User: What surface does this antibody Fv cover on its target, a prophage antirepressor-like protein from Rhizobium?

Target: MNFPRINTMTTEMHTGDVQRLRFVVLNGSAAYFLAKDVGSLIGLRADDDGDYRSVLEQFGISFFDAVVSDQSGPIGSHALITEQDYKRLIAEAIKRLAVA

Starting Fv: VH: EVQLQQSGPELVQPGASVKISCKTSGYTFTNSNIHWVKQSHGKSLEWIGGIIILYGYISYKQSFKDKATLTVDKSSSTAYMELNSLTSEDSAVYYCATNTLDYWGQGTLVTVSA VL: DILLTQSPAILSVSPGERVSFSCRASQSVRTFFHWFQQRINGSPRLLIEYASKLLSGIPSRFSGSGSGTDFTLTINSVESEDIADYYCQQFYIPPSTFGSGTKLEIK

The predicted pose of the binder on its target:
Amino acid sequence: MNFPRINTMTTEMHTGDVQRLRFVVLNGSAAYFLAKDVGSLIGLRADDDGDYRSVLEQFGISFFDAVVSDQSGPIGSHALITEQDYKRLIAEAIKRLAVA
Amino acid sequence: EVQLQQSGPELVQPGASVKISCKTSGYTFTNSNIHWVKQSHGKSLEWIGGIIILYGYISYKQSFKDKATLTVDKSSSTAYMELNSLTSEDSAVYYCATNTLDYWGQGTLVTVSA
Amino acid sequence: DILLTQSPAILSVSPGERVSFSCRASQSVRTFFHWFQQRINGSPRLLIEYASKLLSGIPSRFSGSGSGTDFTLTINSVESEDIADYYCQQFYIPPSTFGSGTKLEIK
Repeated sequence: MNFPRINTMTTEMHTGDVQRLRFVVLNGSAAYFLAKDVGSLIGLRADDDGDYRSVLEQFGISFFDAVVSDQSGPIGSHALITEQDYKRLIAEAIKRLAVA
Repeated sequence: EVQLQQSGPELVQPGASVKISCKTSGYTFTNSNIHWVKQSHGKSLEWIGGIIILYGYISYKQSFKDKATLTVDKSSSTAYMELNSLTSEDSAVYYCATNTLDYWGQGTLVTVSA
Repeated sequence: DILLTQSPAILSVSPGERVSFSCRASQSVRTFFHWFQQRINGSPRLLIEYASKLLSGIPSRFSGSGSGTDFTLTINSVESEDIADYYCQQFYIPPSTFGSGTKLEIK
């Protein structure tokens, strides 16, 4: 099976701690992030299936579903967003939560 | 079952400080936000501030920046709000709530005696 | 700050009646808007998120509609357990604000 393989990158929390974000590379160069990891990073409320499709729709962020794989094989269908939209999701969520 | 259990009521003198706890269970604490909300008797709700626990970001409503301090203890899944320099205007019920305010604590009555 | 104007302040209805709660925002908040119920001596309870999405465990007699500036919460057949205060909230434009509430009474 040709399911995209998960890669990880690290990101730095405000505390200085590091967290891992999962992404896939499609069509040779485009990186797409698992919305699940971004949503949990910034504390968004998940759907019943543990993904964040409802929140993505509310924030006007495009996503698509794909089956992805890790070293153990396919790990099911996940919502994927672009790197630009992952950054936008974080900024929008912080703006809404950091309501000063 | 998601639960937010707040510390009990406080009766304090003007000028004192209080620290309210909000112990959570039934979900992964670090994957959430905790908000604090004030409700004065007979009045509406007022957002005080919130914390994105995993990311470590804290925000306050401007009017509460010198009044409230938000902290968390990840090892005990507990959020805290400290209110300083209390006056009678701070007498209220204070709530903690998760994320989009979908789960709420039972409230903590703070009464500042005259 | 965004002003949320709830009207009326008090609704008195008979059991089984349809009732609607109004909340108007002073400028557009898109759909970043919630409805809450608070029974006497109780904590607020989220009923409707993002203007129209009914939370799990909330009775289907509750519904929400609207976007932008005008929002409506509807109970299609009021029950005695619905006696409560109802609040709207916006969280689009900082700081997040709440309406002053509408009290539901049963005649």

Advisor: It covers the target's C-terminal helix around Ile94, Arg96 and Leu97, the neighbouring stretch from Leu41 to Arg45, and flanking patches at Met13 and Gln58. All structures and outcomes here are computed predictions, not measurements. Binder residues are marked HC (heavy chain) or LC (light chain) and numbered sequentially along each; unmarked residues are the target's. Each step builds on the reference, the best design so far.

User: Could HC p.Ser32Ala with LC p.Tyr50Lys weaken the interaction?

Advisor: Unlikely; predicted binding stays similar. HC Ser32 only grazes Gly43, so alanine gives up little. LC Lys50 keeps the tyrosine's packing on Gln58 and hydrogen-bonds to Ser54, but LC contacts with Val99 disappear, perhaps offsetting that gain.

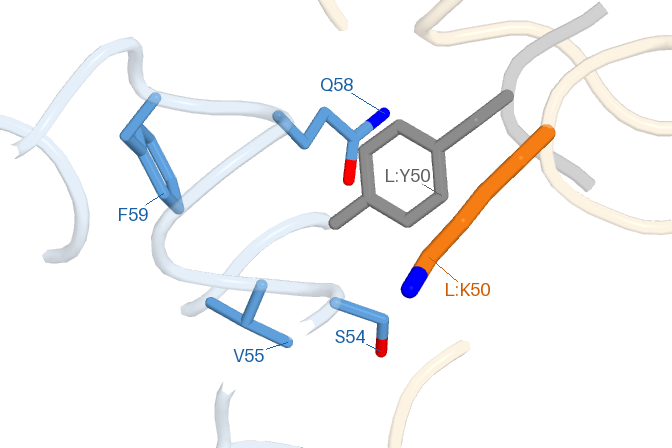
LC p.Tyr50Lys near Ser54 and Gln58, with the old side chain gray, the new one orange and target residues blue. These views use one predicted model apiece and draw its polar contacts as dashes; the text counts only contacts that most of the models share.

User: Is the variant with HC p.Asn33Gln, HC p.Tyr55Phe and LC p.Tyr92Asp a stronger binder?

Advisor: No, it is predicted to be equivalent. HC Gln33 trades packing for a hydrogen bond to the Ile42 backbone. HC Phe55 loses the backbone bond to His14 but reaches Ile42 and Ile90. LC Asp92 replaces packing and a backbone bond with a salt bridge to Arg96. These exchanges seem to balance.

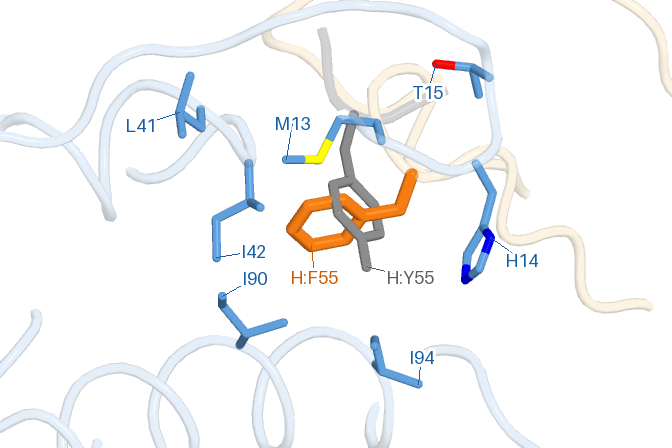
HC p.Tyr55Phe among Met13, His14, Ile42 and Ile90.

User: Tell me what HC p.Ser32Asn plus HC p.Tyr55Trp does to affinity.

Advisor: It sharply lowers predicted affinity, leaving no reliable pose. HC Tyr55, in CDR-H2, lies against Met13, His14, Leu41 and Ile94, where tryptophan may be too bulky. The larger HC Asn32, beside Gly43, could also be responsible.

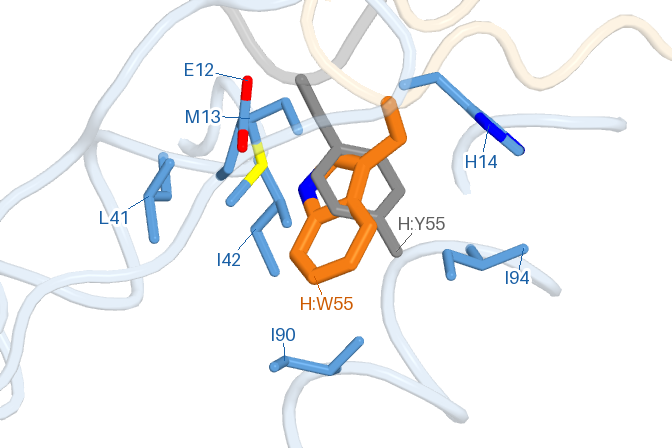
HC p.Tyr55Trp beside Met13, His14, Leu41 and Ile94.

User: I'm considering ordering LC p.Phe32Tyr with LC p.Ser96Asn. Does it bind better or worse?

Advisor: Worse, by prediction, and its placement is uncertain. LC Phe32 rests on Phe59 and Arg96, and LC Ser96 on Val99. Added polar bulk may fit poorly against those largely nonpolar surfaces.

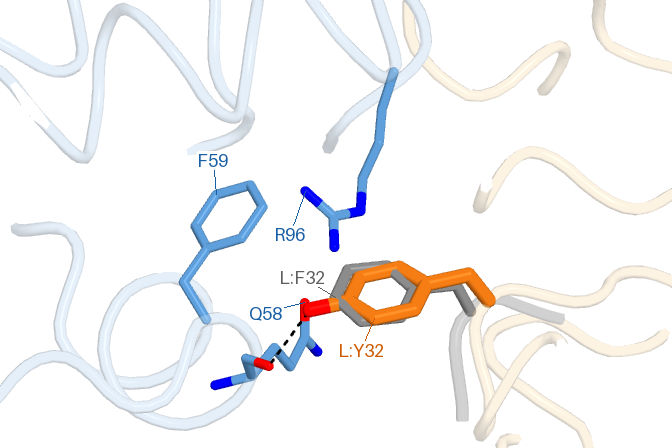
LC p.Phe32Tyr near Phe59 and Arg96.

User: Would HC p.Asn31Thr and HC p.Leu54Trp compromise the binder's hold?

Advisor: Yes, the predicted hold loosens greatly. HC Asn31 merely brushes Ser40 and Gly43, whereas HC Leu54 packs against Gln19 and Leu41. Crowding by tryptophan is plausible, but there is no trustworthy structure to confirm it.

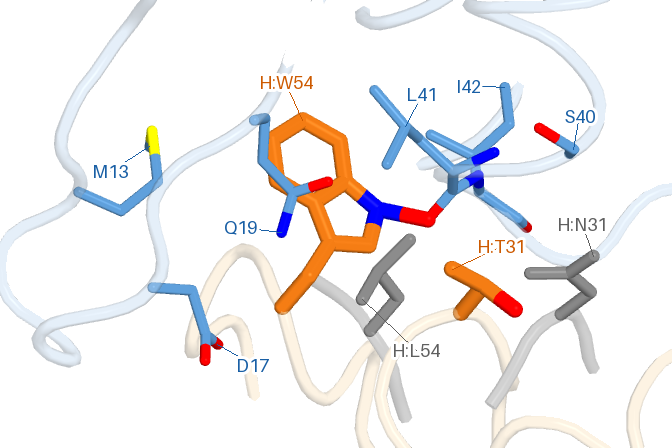
HC p.Leu54Trp and HC p.Asn31Thr around Gln19, Ser40 and Leu41.

User: Do HC p.Asn31Gly, LC p.Phe32Gln and LC p.Phe91Met give better affinity?

Advisor: No, expected affinity is far poorer, and the complex cannot be placed reliably. Both aromatic rings near Arg96 go, including the one resting on Phe59, which probably costs packing. Glycine may also make CDR-H1 floppier.

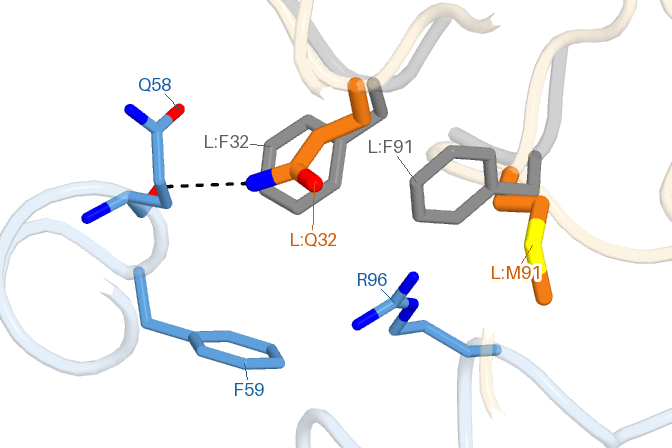
LC p.Phe32Gln and LC p.Phe91Met near Phe59 and Arg96.

User: Could HC p.Asn33Tyr, HC p.Ile52Val and HC p.Tyr55Phe weaken the interaction?

Advisor: Yes, predicted binding weakens severely, with no dependable pose. The original residues together cover Gly43, Ile42, Ile94 and Leu97. HC Phe55 is tolerated in the second step, so one suspect is a large ring replacing HC Asn33 against Gly43 and Leu97, though nothing isolates it.

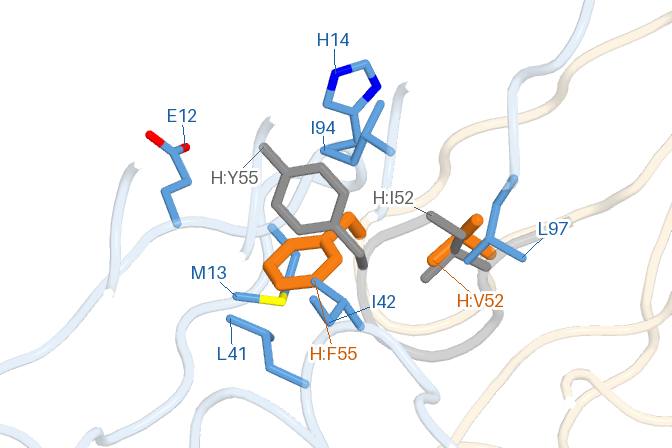
HC p.Tyr55Phe and HC p.Ile52Val, laid onto the reference pose, near Ile42, Ile94 and Leu97.

User: Is the variant with HC p.Thr28Asn, HC p.Asn31His and HC p.Asn33Ile a stronger binder?

Advisor: Yes, it is predicted to be stronger and becomes the reference. HC Ile33 keeps the contacts with Gly43 and Leu97, and its hydrocarbon side chain may suit the leucine better. HC His31 adds a light touch on Leu41, while HC position 28 still makes no lasting contact. Nearby, HC Tyr55 gains packing on Ile42 and Ile90. The credit belongs to the set.

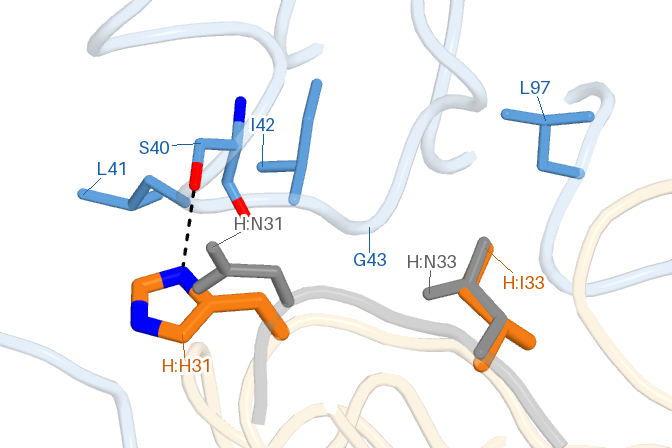
HC p.Asn33Ile and HC p.Asn31His near Leu41, Gly43 and Leu97.

User: Tell me what HC p.Ile33Asn plus HC p.Asp102Glu does to affinity.

Advisor: Predicted affinity is about unchanged. HC Asn33 leaves Leu97 but hydrogen-bonds to the backbone of Ile42 and Gly43. HC Glu102 packs on Arg45 without the aspartate's salt bridge, and HC Tyr55 loses its recent gains. The new bonds may compensate, suggesting that isoleucine is not essential.

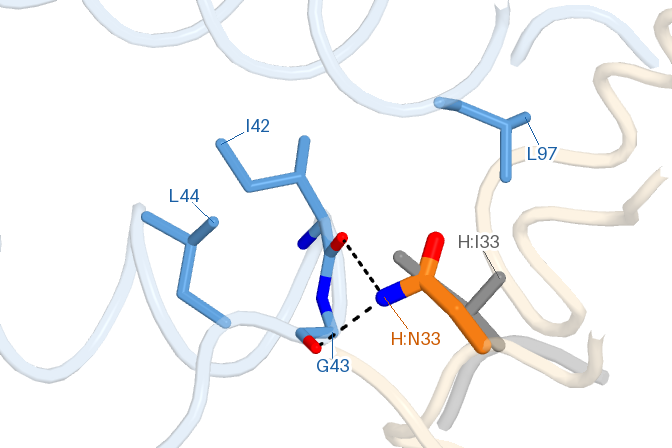
HC p.Ile33Asn near Ile42, Gly43 and Leu97.

User: Before I order HC p.Ile52Tyr, HC p.Thr100Leu and LC p.Tyr92Glu together, does that variant bind better or worse?

Advisor: Neither; the prediction is about the same. HC Tyr52 keeps Ile42, adds Ile94 and bonds to the Leu41 backbone. HC Leu100 reaches Leu44 and Leu97, and LC Glu92 swaps packing on Arg96 for a salt bridge. Contacts with Gln19, Gly43 and Ala98 are lost elsewhere, possibly cancelling these gains.

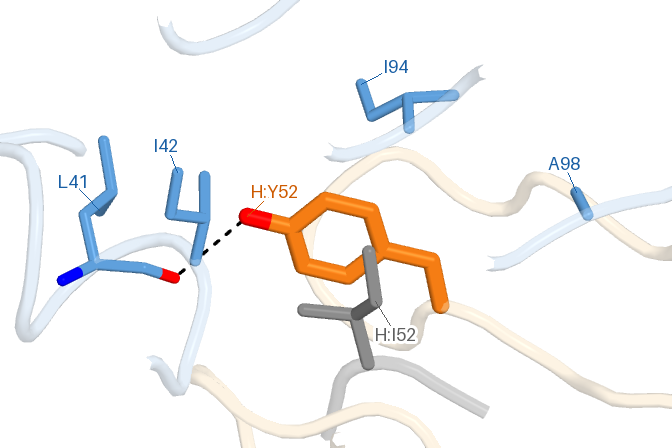
HC p.Ile52Tyr beside Leu41, Ile42 and Ile94.

User: Would HC p.Leu101Val and LC p.Thr31Ile compromise the hold?

Advisor: Yes, the modelled hold drops steeply and the pose becomes uncertain. HC Leu101 and LC Thr31 only skim Ala100 and Gln58, respectively, so their contacts don't explain a loss this large.

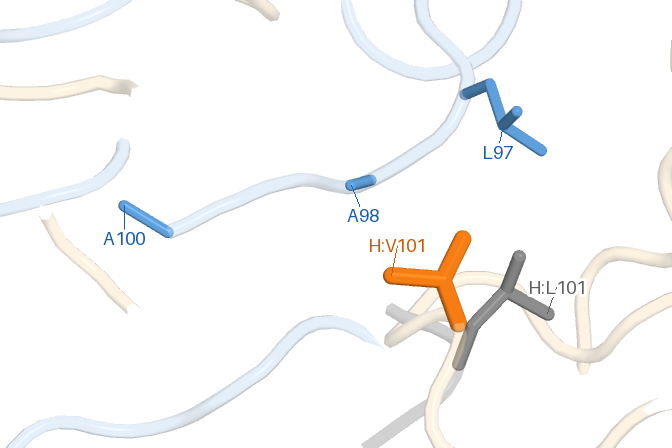
HC p.Leu101Val near Leu97, Ala98 and Ala100.

User: Do HC p.Thr100Lys and LC p.Pro94Trp give better affinity?

Advisor: No, predicted affinity is much poorer, with no settled pose. Lysine brings positive charge near Arg45, which may repel it. Tryptophan replaces a compact proline that lies on Lys95 and Val99 and probably shapes CDR-L3.

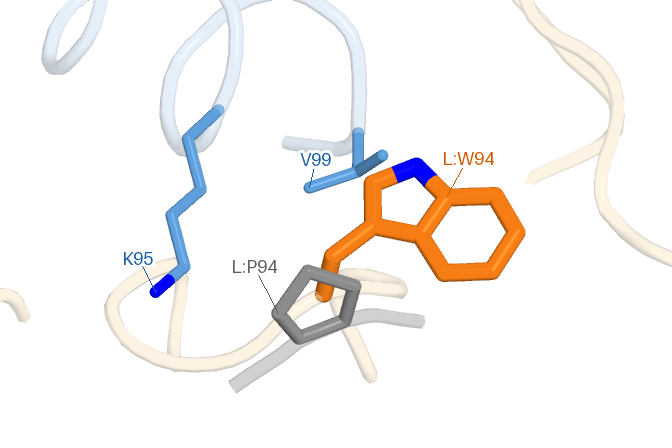
LC p.Pro94Trp, laid onto the reference pose, near Lys95 and Val99.

User: Could HC p.Tyr55Phe with LC p.Phe91Tyr weaken the interaction?

Advisor: Yes, the prediction is far weaker, and the arrangement is unclear. HC Tyr55 loses its hydroxyl beside the Met13 patch, while LC Phe91, packed on Arg96 and Ala100, gains one. Since HC Phe55 is tolerated in one earlier combination, burying the new hydroxyl may be the problem.

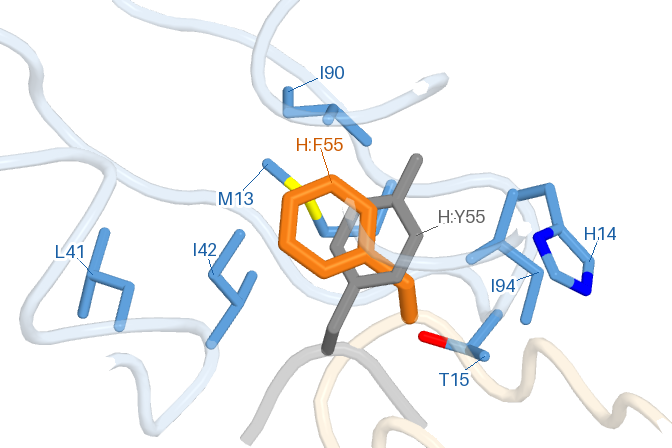
HC p.Tyr55Phe near Met13, His14, Ile42 and Ile90.

User: Is the variant with HC p.Ile33Leu, HC p.Tyr57Gln and LC p.Leu55Trp a stronger binder?

Advisor: No, it is predicted to be weaker. HC Leu33 keeps Leu97 and shifts from Gly43 to Ile42, and LC Trp55 packs on Arg45. But HC Gln57 hardly reaches Ile94, where tyrosine covers both it and His14, and HC Tyr55 also lets go of His14. That thinner CDR-H2 coverage may outweigh the gains.

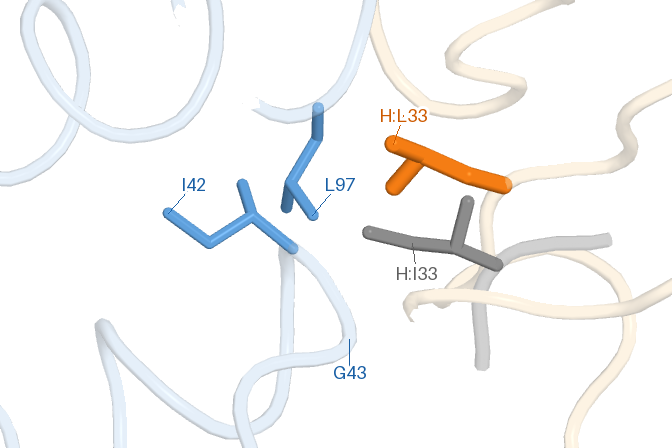
HC p.Ile33Leu near Ile42, Gly43 and Leu97.

User: Tell me what HC p.Asp102Thr, LC p.Leu55Ala and LC p.Tyr92Arg do to affinity.

Advisor: They greatly lower expected affinity, and no convincing pose emerges. Threonine cannot keep the salt bridge to Arg45, alanine shortens a side chain brushing that same residue, and LC Arg92 puts positive charge beside Arg96. Poorer charge matching is a likely cause.

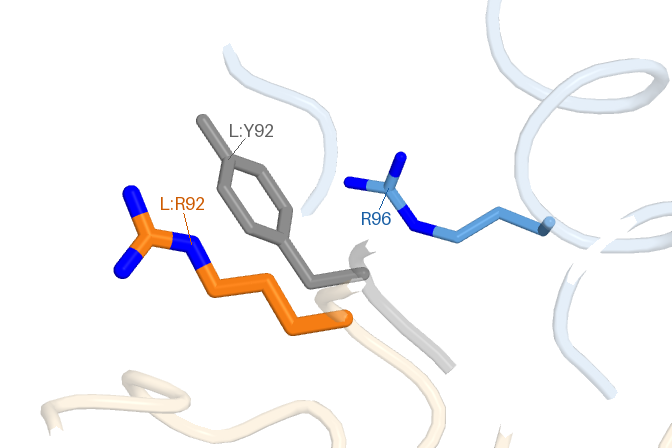
LC p.Tyr92Arg beside Arg96.

User: If I order HC p.Ile52Val with LC p.Tyr50Phe, should it bind better or worse?

Advisor: Much better, by prediction, and it becomes the reference. The smaller HC Val52 packs on Ile94 instead of Ile42. LC Phe50, lacking the hydroxyl, keeps Gln58 and adds Phe59. HC His31 gains Leu41 packing and a backbone bond to Gly43, though HC Tyr55 loses its backbone-to-backbone bond with His14. Slight trimming may let the surfaces settle closer. Neither mutation is tested alone, and HC Val52 also appears in an earlier losing combination.

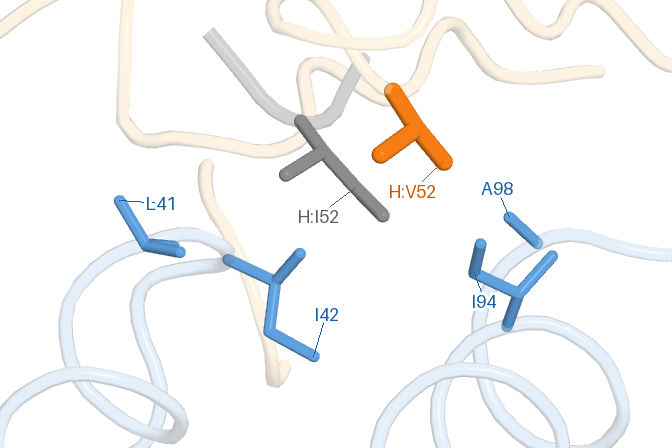
HC p.Ile52Val near Ile42 and Ile94.

User: Would HC p.His31Val, HC p.Ser32Asn and LC p.Phe50His compromise the hold?

Advisor: Yes, the predicted hold weakens drastically, without a credible pose. Valine replaces the histidine lying on Leu41, asparagine may crowd the nearby Gly43, and LC His50 offers Phe59 a more polar partner. Both variants carrying HC Asn32 fare badly, which casts suspicion on it.

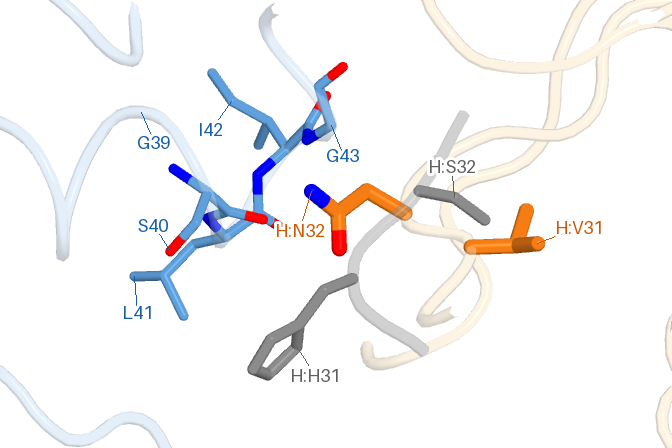
HC p.His31Val and HC p.Ser32Asn, laid onto the reference pose, near Leu41, Ile42 and Gly43.

User: Which design comes out best, and what does this target want?

Advisor: The best carries HC p.Thr28Asn, HC p.Asn31His, HC p.Asn33Ile, HC p.Ile52Val and LC p.Tyr50Phe. It is predicted to bind far better than the start, with a confidently modelled interface.

Final Fv: VH: EVQLQQSGPELVQPGASVKISCKTSGYNFTHSIIHWVKQSHGKSLEWIGGIVILYGYISYKQSFKDKATLTVDKSSSTAYMELNSLTSEDSAVYYCATNTLDYWGQGTLVTVSA VL: DILLTQSPAILSVSPGERVSFSCRASQSVRTFFHWFQQRINGSPRLLIEFASKLLSGIPSRFSGSGSGTDFTLTINSVESEDIADYYCQQFYIPPSTFGSGTKLEIK

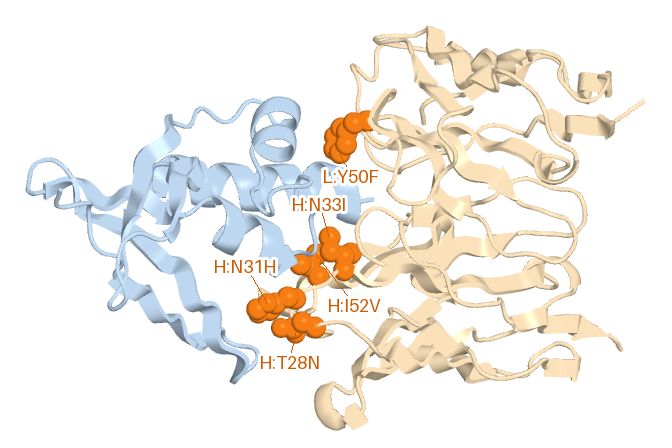
The whole final complex, with the target pale blue, the binder pale orange and side chains differing from the start as orange spheres.

The predictions favor close nonpolar packing over the Met13, Leu41, Ile42, Ile94 and Leu97 surface, supplied by HC His31, Ile33, Val52 and Leu54 and the rings of HC Tyr55 and Tyr57. HC position 33 also accepts an amide that bonds to the target backbone. They favor phenylalanines at LC 32, 50 and 91 against Phe59 and Arg96, and compact LC Pro94 by Val99. Arg45 pairs with the acidic HC Asp102 and LC Glu49, while LC position 92 takes tyrosine or an acid facing Arg96.

They disfavor positive charge at HC 100 or LC 92, tryptophan at HC 54, HC 55 or LC 94, asparagine at HC 32, and more polar replacements for those phenylalanines. Each warning comes from combined mutations, so none is established for a single position.